Swapping side chains on a nanobody against TsaB

The surface this nanobody covers is a patch of helices and adjoining loops on TsaB from Bacillota, a subunit of a tRNA-modifying complex. Every structure and outcome here is computed, with nothing measured in a lab.

Target sequence: MKILAVDSSAVAASAALTQDGKILGEFYSNTGLTHSQTLMPMIAGLLHSTRTPLAGVDLFAVSAGPGSFTGIRIGVASVKGLAMPGGRPCIGVSTLEAIAWNLAHLDGTVCAVMDARCHQVYNAVFRAAGGGLKRLCPDRAISIADLAEECKSYAGPLFLVGDGARLCYNSAGFQKLRPSLPPEILLYQRASGVAKAAEAAYTPGYTAGAAELMPVYLRPAQAQRALKNKKTEGKEYDCFRRRPRRIQTEGSHQKISGSQPSGVQGFRDV

Starting nanobody: DVQLQASGGGSVQAGGSLRLSCVASQNILSFFGLGWYRQVPGSQRERVALIVIDLINYAGSVEGRFTISRDNAKNSIYLQMNNLKPEDSAVYYCRAQGIDSYWGQGTQVTVSS

Structure prediction before any mutation:
């Protein structure tokens, strides 16, 4: 079975073609160019260099999330477009599971993490043994502190992987657990990990067609858009002041000066 | 902000040929799907031909008579229409499919018996 897999869930873009677990080719690009400009040339080049016609692809796989809101949509849209002619099966996989496959050769607990800002990560935890993975929890958004507390209960050794791994590794809670980081070449999601997750999850009749394939978001799109707007305006985002809930409240730099009731300053609330 | 300019329509007698052209304002290599659609007034647009990478698909009613092609250097898509029939009369639209779809303005093809 030939699988064409795509990842555009973060800064890097990647495409891979696999056959029966063998990587026939893989492309990984981390240049900072936009995924909309790079992903289709990458896929076309991969098919050309492997001498594989698009009609010869049996399954289309993509990181469906968590990840960059825009990046996930680009990957999903690309796979939908590629699979639509001929009605070929598609599968969306967890980005976190795709990352965790980088460490399936180890024996231990793999804590896959992606930076979700505001001292949080997107996370799932896996047991790696014998070249396989067993998922221990659903994908979730969780604070780094709460995740470190939970990780006390998992059997060792503990491995961190993903673009949140260094952030977690350097945190006070995780320092006490003495986790290991993989080398750079295994640290991030790539399309060959997506293909592996897709192969493991593939069951005839449980795959989506092109029309049914959808992104998975662990945060509301509105909250994701608010984070982007603040980053664009100031290059930084103050997580403690941007909680939509008021503590009620809407964060203090929105207008909450402890002194002025009405006639107040404009807060930039989105 | 992707613009597609379709041209090459006109009037022709049954059995004749026309070649449609569509020029994109951006690099067509960034799109996964490039195609031609047609619409008769009062009907939905129907797909006539589609390119996805190396895969080409035609509507059954035009297969063997129409040929879609592309020129990446010119950012152009073509539709060669041979052995035209009166039922091929429509407004023809080119389409570039990426995350969003972009459509040309259309070019009229009229085939008289």
């Amino acid at each position: 079975m030939k699988i064409l897999a795509v990842d555009s869930s973060a800064v890097a873009a990647s495409a891979a073609l696999t056959q029966d677990g063998k990587i026939l080719g893989e492309f990984y690009s981390n240049t900072g160019l936009t995924h909309s400009q790079t992903l289709m040339p990458m896929i076309a080049g991969l098919l050309h260099s492997t001498r594989t016609p698009l009609a010869g692809v049996d399954l289309f796989a993509v990181s469906a999330g968590p990840g960059s809101f825009t990046g996930i949509r680009i990957g999903v849209a690309s796979v939908k477009g590629l699979a639509m002619p001929g009605g070929r099966p598609c599968i969306g996989v967890s980005t976190l599971e795709a990352i965790a496959w980088n460490l399936a050769h180890l024996d231990g607990t793999v804590c896959a993490v992606m930076d979700a800002r505001c001292h949080q990560v997107y996370n799932a935890v896996f047991r790696a043994a014998g070249g396989g993975l067993k998922r221990l929890c659903p994908d979730r958004a969780i604070s780094i502190a709460d995740l470190a507390e939970e990780c006390k209960s998992y059997a060792g050794p503990l491995f961190l992987v993903g673009d949140g791994a260094r952030l977690c590794y350097n945190s006070a809670g995780f320092q006490k657990l003495r986790p290991s980081l993989p080398p750079e070449i295994l640290l991030y999601q790539r399309a060959s990990g997506v293909a592996k997750a897709a192969e493991a999850a593939y069951t005839p009749g449980y795959t989506a067609g092109a029309a049914e394939l959808m992104p998975v978001y662990l945060r509301p799109a509105q909250a994701q858009r608010a984070l982007k707007n603040k980053k664009t305006e100031g290059k930084e985002y103050d997580c403690f002041r941007r909680r939509p809930r008021r503590i009620q409240t809407e964060g203090s730099h929105q207008k909450i000066s402890g002194s002025q009731p009405s006639g107040v300053q404009g807060f930039r609330d989105v | 902000d992707v613009q597609l300019q379709a041209s090459g329509g006109g009037s022709v007698q049954a059995g004749g040929s026309l070649r449609l052209s569509c020029v994109a304002s951006q690099n067509i290599l960034s799109f996964f799907g490039l195609g031609w659609y047609r619409q008769v007034p009062g009907s939905q647009r129907e797909r006539v031909a589609l390119i996805v990478i190396d895969l080409i698909n035609y509507a059954g009613s035009v297969e063997g008579r129409f040929t879609i092609s592309r020129d990446n250097a010119k950012n152009s898509i073509y539709l060669q229409m041979n052995n035209l029939k009166p039922e091929d009369s429509a407004v023809y639209y080119c389409r570039a499919q990426g995350i969003d779809s972009y459509w040309g303005q259309g070019t009229q093809v009229t085939v008289s018996s």

Numbering runs sequentially along each chain, without an antibody scheme. All swaps are in the binder, whose binding loops are CDR1, CDR2 and CDR3. Each variant is built on and compared with the incumbent, the best design so far.

In CDR2, Val52 lies against target Leu54, Leu82 and Pro85, and Leu55 against that same proline. Would V52I with L55N be expected to raise or lower binding?

Prediction: Lower it, most likely. No reliable pose emerges. Extra bulk at 52 or polarity at 55 could be responsible, but the pair cannot be separated.

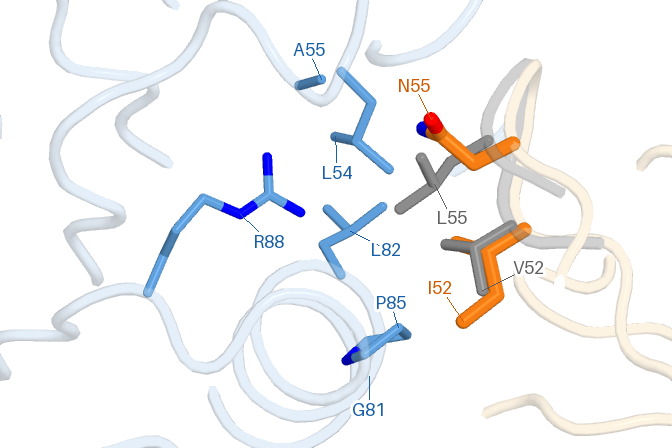
V52I and L55N near target Leu54, Leu82 and Pro85, with old side chains gray, new ones orange and target residues blue. These views use one predicted model apiece and draw its polar contacts as dashes; the text counts only contacts that most of the models share.

Binder Ile53 touches target Ala44, Leu54 and Leu82, while Asn57, also in CDR2, has no steady partner. Does I53L with N57D improve predicted binding?

Prediction: Yes, it improves, and both swaps join the incumbent. The pose shifts: Leu53 adds target Met40, binder Phe32 gains target Ser78, and binder Leu50 gains target Met84. Asp57 makes no lasting contact, so leucine's shape may be the cause, though neither swap is tested alone.

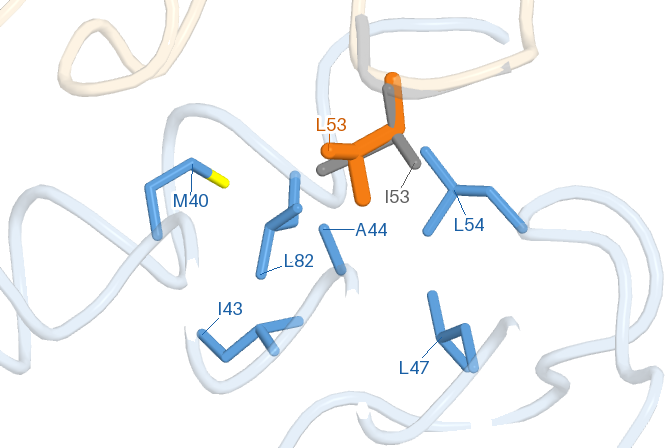
I53L among target Met40, Ala44, Leu54 and Leu82.

Binder Leu55 now rests on target Leu54, Ala55 and Pro85. Is the modelled interaction reinforced by L55Q?

Prediction: No, likely left as is, and Leu55 stays. Glutamine keeps those contacts and hydrogen-bonds to the backbone of target Ala55. Binder Arg47 gains target Met84 while binder Leu53 loses target Leu54, so the changes may cancel.

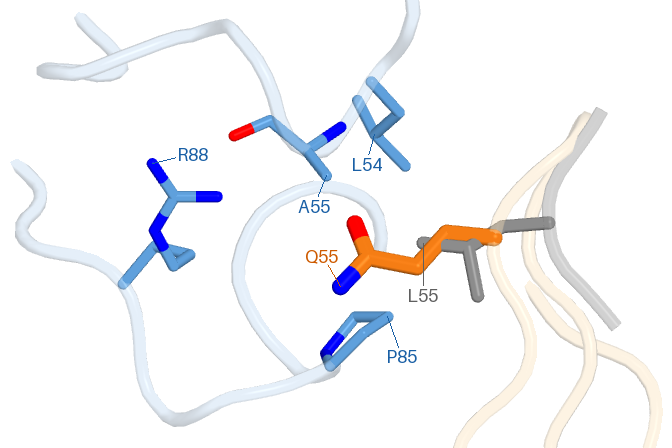
L55Q beside target Leu54, Ala55 and Pro85.

Binder Leu53 sits among target Met40, Ala44, Leu54 and Leu82. Does L53M give better predicted affinity than the incumbent has?

Prediction: No, poorer affinity. The binder's placement becomes uncertain. Methionine is also nonpolar, but its longer, flexible chain may fit this patch less well than branched leucine.

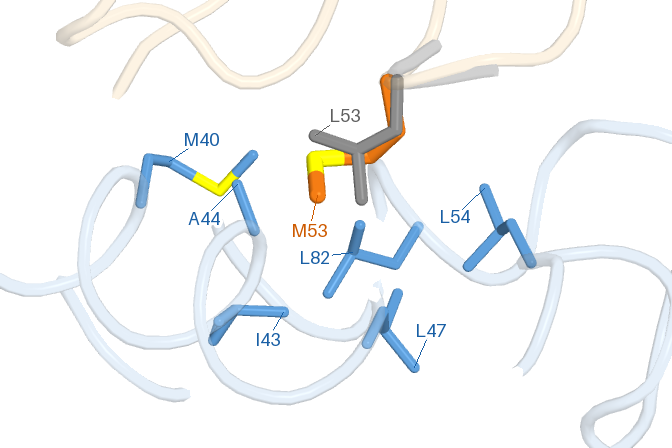
L53M among target Met40, Ala44, Leu54 and Leu82.

In CDR2, Asp54 hydrogen-bonds to the backbone of target Leu54. Is D54T expected to make the binder stickier?

Prediction: No, far less sticky. The complex has no dependable pose. Threonine can form hydrogen bonds, but probably lacks the reach and geometry of the carboxylate.

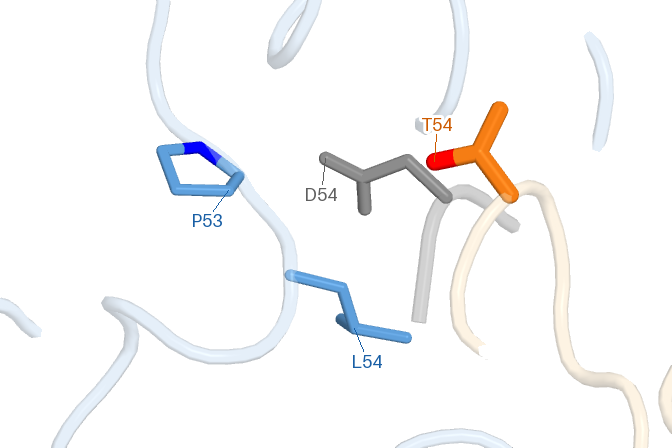
D54T beside target Pro53 and Leu54.

In CDR1, Phe31 only grazes target Met40. Is F31Q a gain, a loss or neutral for computed binding?

Prediction: A large loss. No convincing pose results, which so slight a contact does not explain. The ring may help shape its own loop.

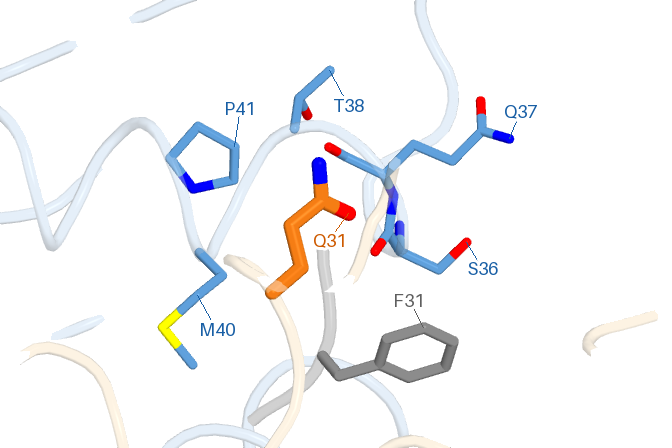
F31Q, laid onto the earlier design's pose, near target Gln37, Met40 and Pro41.

In CDR3, Ile99 leans on target Ile74. Would I99R be expected to raise or lower binding?

Prediction: Lower it sharply, most likely. The binder cannot be placed with confidence. A long, charged side chain is presumably a poor substitute in this nonpolar contact.

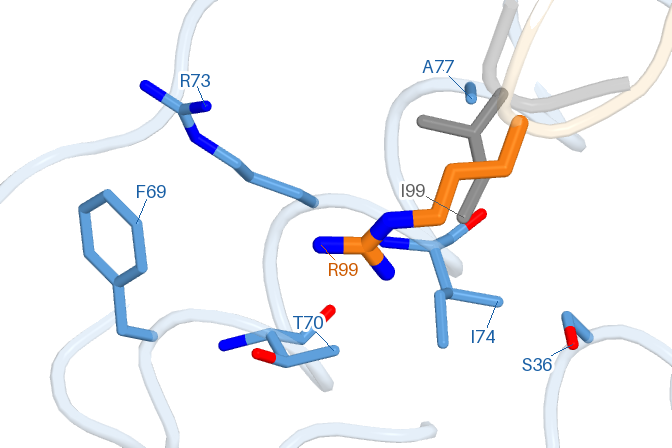
I99R, laid onto the earlier design's pose, near target Thr70, Arg73 and Ile74.

In CDR1, Ser30 touches target Gln37. Compared with the incumbent, does S30L improve predicted binding?

Prediction: Yes, it improves, and the swap is carried forward. Leu30 keeps target Gln37 and also reaches target Pro41, probably burying nonpolar surface that serine is too small to cover.

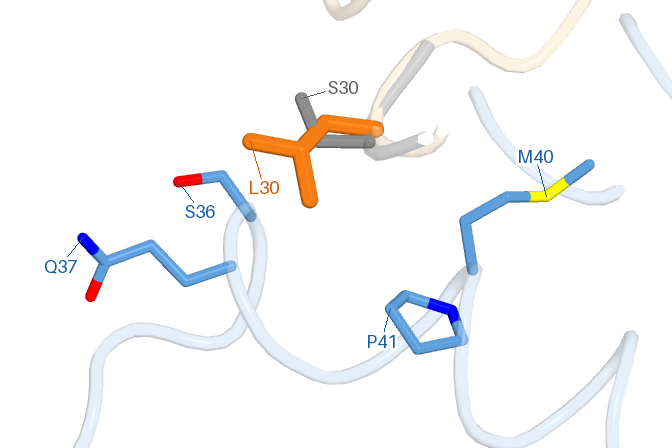
S30L beside target Gln37 and Pro41.

Binder Asp57 still has no consistent contact with the target. Is the modelled interaction reinforced by D57G?

Prediction: No, likely badly undermined. The pose becomes unreliable, and the contacts offer no explanation. Glycine may make this part of CDR2 too flexible.

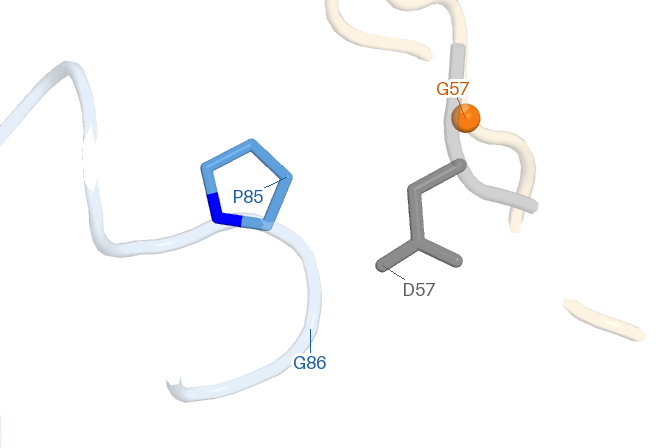
D57G near target Pro85 and Gly86.

Binder Asp54 bonds to the backbone of target Leu54, while Asp100 in CDR3 has no steady partner. Does D54L with D100K give better predicted affinity?

Prediction: No, far poorer affinity. No trustworthy pose appears. Leucine's side chain cannot make the hydrogen bond, which fits the D54T result, but the charge reversal at 100 may also contribute.

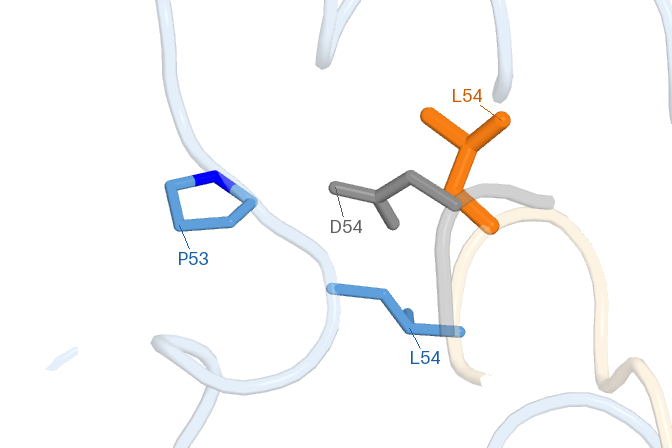
D54L, laid onto the earlier design's pose, beside target Pro53 and Leu54.

In CDR2, Leu50 contacts target Met84 and Pro85. Is L50F expected to make the binder stickier?

Prediction: Yes, far stickier, and this variant becomes the incumbent. Phe50 keeps both contacts and adds target Gly81. Binder Phe32 gains target Ile74, and binder Asp57 gains target Pro85. Glycine leaves the helix backbone exposed, plausibly giving a flat ring room to settle.

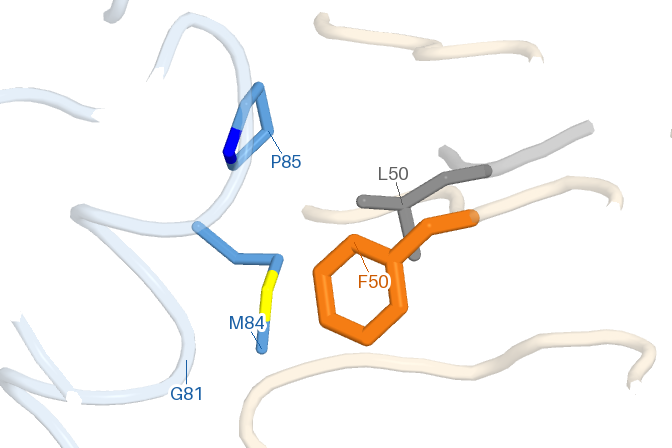
L50F beside target Gly81, Met84 and Pro85.

Binder Leu55 covers target Leu54, Ala55 and Pro85, while Gly98 in CDR3 just brushes target Ala77. Is L55F with G98Y a gain, a loss or neutral for computed binding?

Prediction: A large loss. Phe55 adds target Arg88 and Tyr98 meets target Ser36, so the contacts alone do not explain it. Either bulky ring might strain its loop.

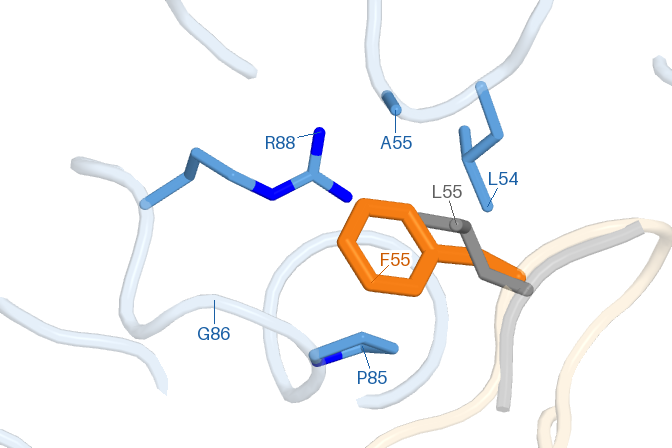
L55F near target Leu54, Ala55, Pro85 and Arg88.

In CDR3, Arg95 makes only glancing contact with target Met84. Would R95H be expected to raise or lower binding?

Prediction: Lower it greatly, most likely. His95 settles against target Met84, but the pose shifts. Binder Arg47 trades that methionine for a hydrogen bond to the backbone of target Pro85, and binder Leu53 and Gln97 gain target Ile43 and Lys80, respectively. Binder Leu30 loses both target Gln37 and Pro41, so the rearrangement may cost more than it adds.

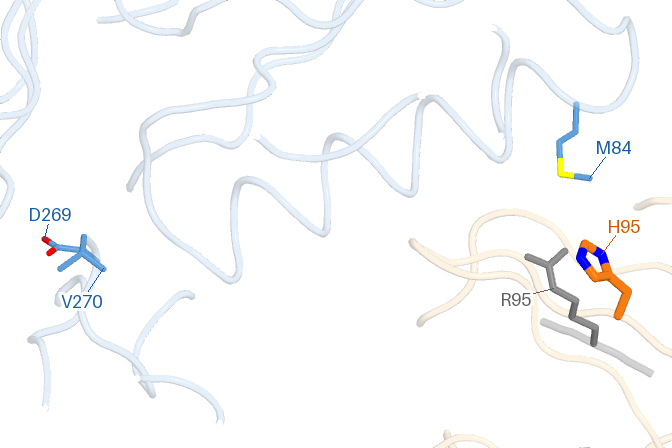
R95H near target Met84, Asp269 and Val270.

With Phe50 in the binder, its Leu55 still lies on target Leu54, Ala55 and Pro85. Does L55Q improve predicted binding in this setting?

Prediction: No, it is on a par, and the incumbent stands. Gln55 keeps the same neighbours, this time without the hydrogen bond, and binder Val52 gains target Gly81. Glutamine's carbon stem may be enough for this packing.

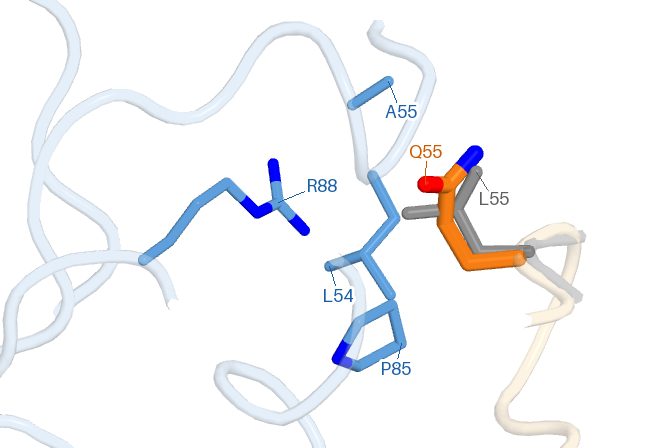
L55Q beside target Leu54, Ala55, Pro85 and Arg88.

In CDR1, Phe32 nestles among target Leu39, Met40, Ile74, Ala77 and Ser78. Is the modelled interaction reinforced by F32Y?

Prediction: No, likely severely undermined. The binder has no clear placement. Tyrosine adds only a hydroxyl, suggesting that this mostly nonpolar pocket lacks the room or a bonding partner for it.

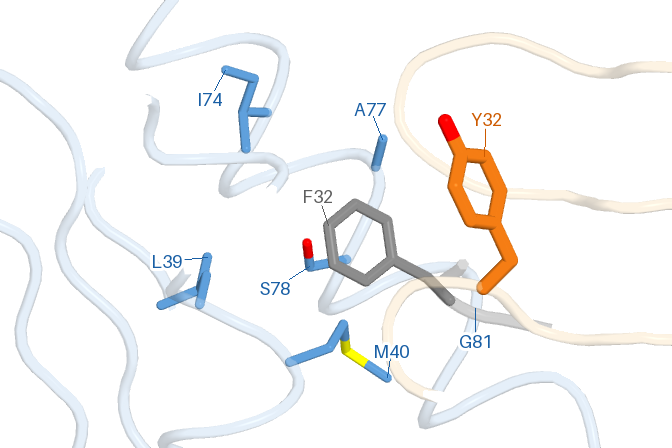
F32Y among target Leu39, Met40, Ile74, Ala77 and Ser78.

Binder Phe31 still only skims target Met40. Does F31T give better predicted affinity than the incumbent has?

Prediction: No, far poorer affinity. Thr31 makes the same faint contact, leaving the loss unexplained. Together with F31Q, this suggests a structural role for the ring.

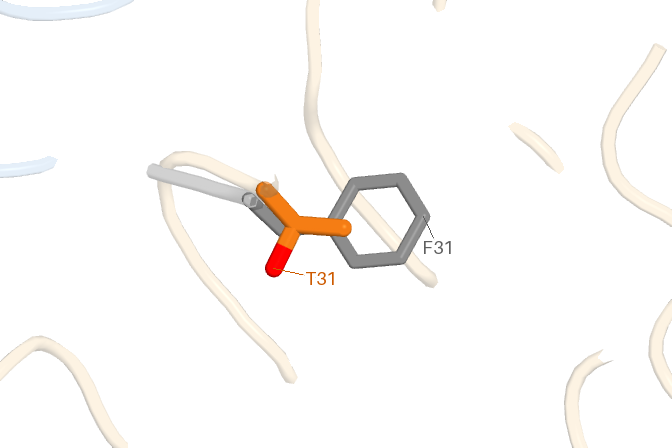
F31T, with no target residue close enough to be drawn.

Binder Asp100 now forms a salt bridge with target Arg73. Is D100N expected to make the binder stickier?

Prediction: No, far less sticky. The pose is left in doubt. Asparagine has a similar size but no charge, pointing to the value of an acid opposite this arginine.

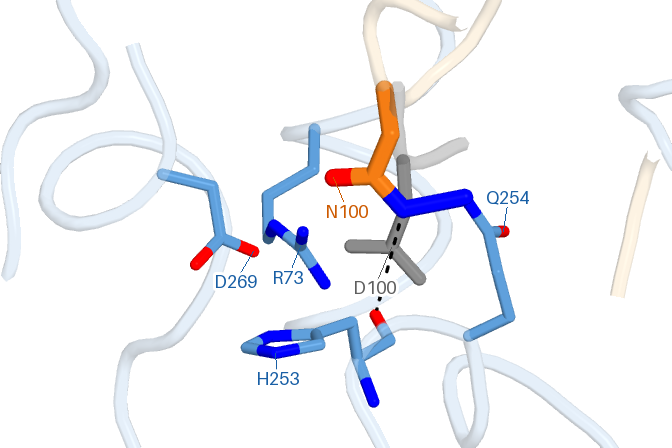
D100N near target Arg73, His253, Gln254 and Asp269.

The best design overall carries S30L, L50F, I53L and N57D. It has a confidently modelled interface and is predicted to bind far better than the starting nanobody.

Final nanobody: DVQLQASGGGSVQAGGSLRLSCVASQNILLFFGLGWYRQVPGSQRERVAFIVLDLIDYAGSVEGRFTISRDNAKNSIYLQMNNLKPEDSAVYYCRAQGIDSYWGQGTQVTVSS

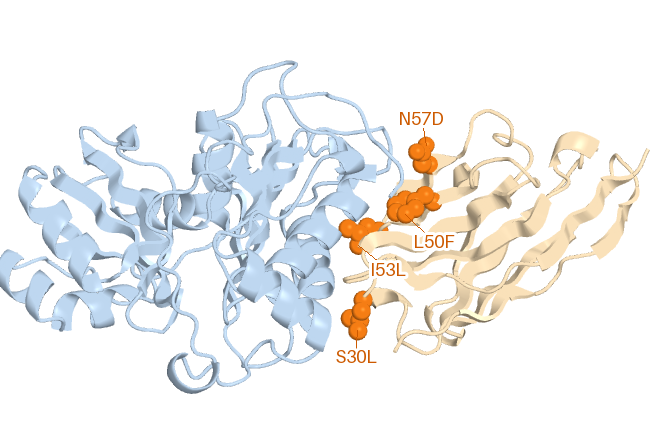
The whole final complex, with the target pale blue, the binder pale orange and side chains that differ from the start as orange spheres.

The predictions favor a binder with closely fitted nonpolar side chains. Its Phe32 fills the pocket around target Met40 and Ile74, and its Phe50 covers target Gly81, Met84 and Pro85. Its Val52 and Leu53 meet target Leu54 and Leu82, its Leu30 reaches target Pro41, and its Ile99 lies along target Thr70, Arg73 and Ile74.

They also favor aspartate at binder position 54, for the backbone of target Leu54, and at 100, for target Arg73. Binder Phe31, Asp57 and Arg95 are best kept despite their modest contacts, while position 55 accepts leucine or glutamine. The predictions argue against a hydroxyl on the ring at 32, methionine at 53, glycine at 57, arginine at 99, and aromatic rings added together at 55 and 98.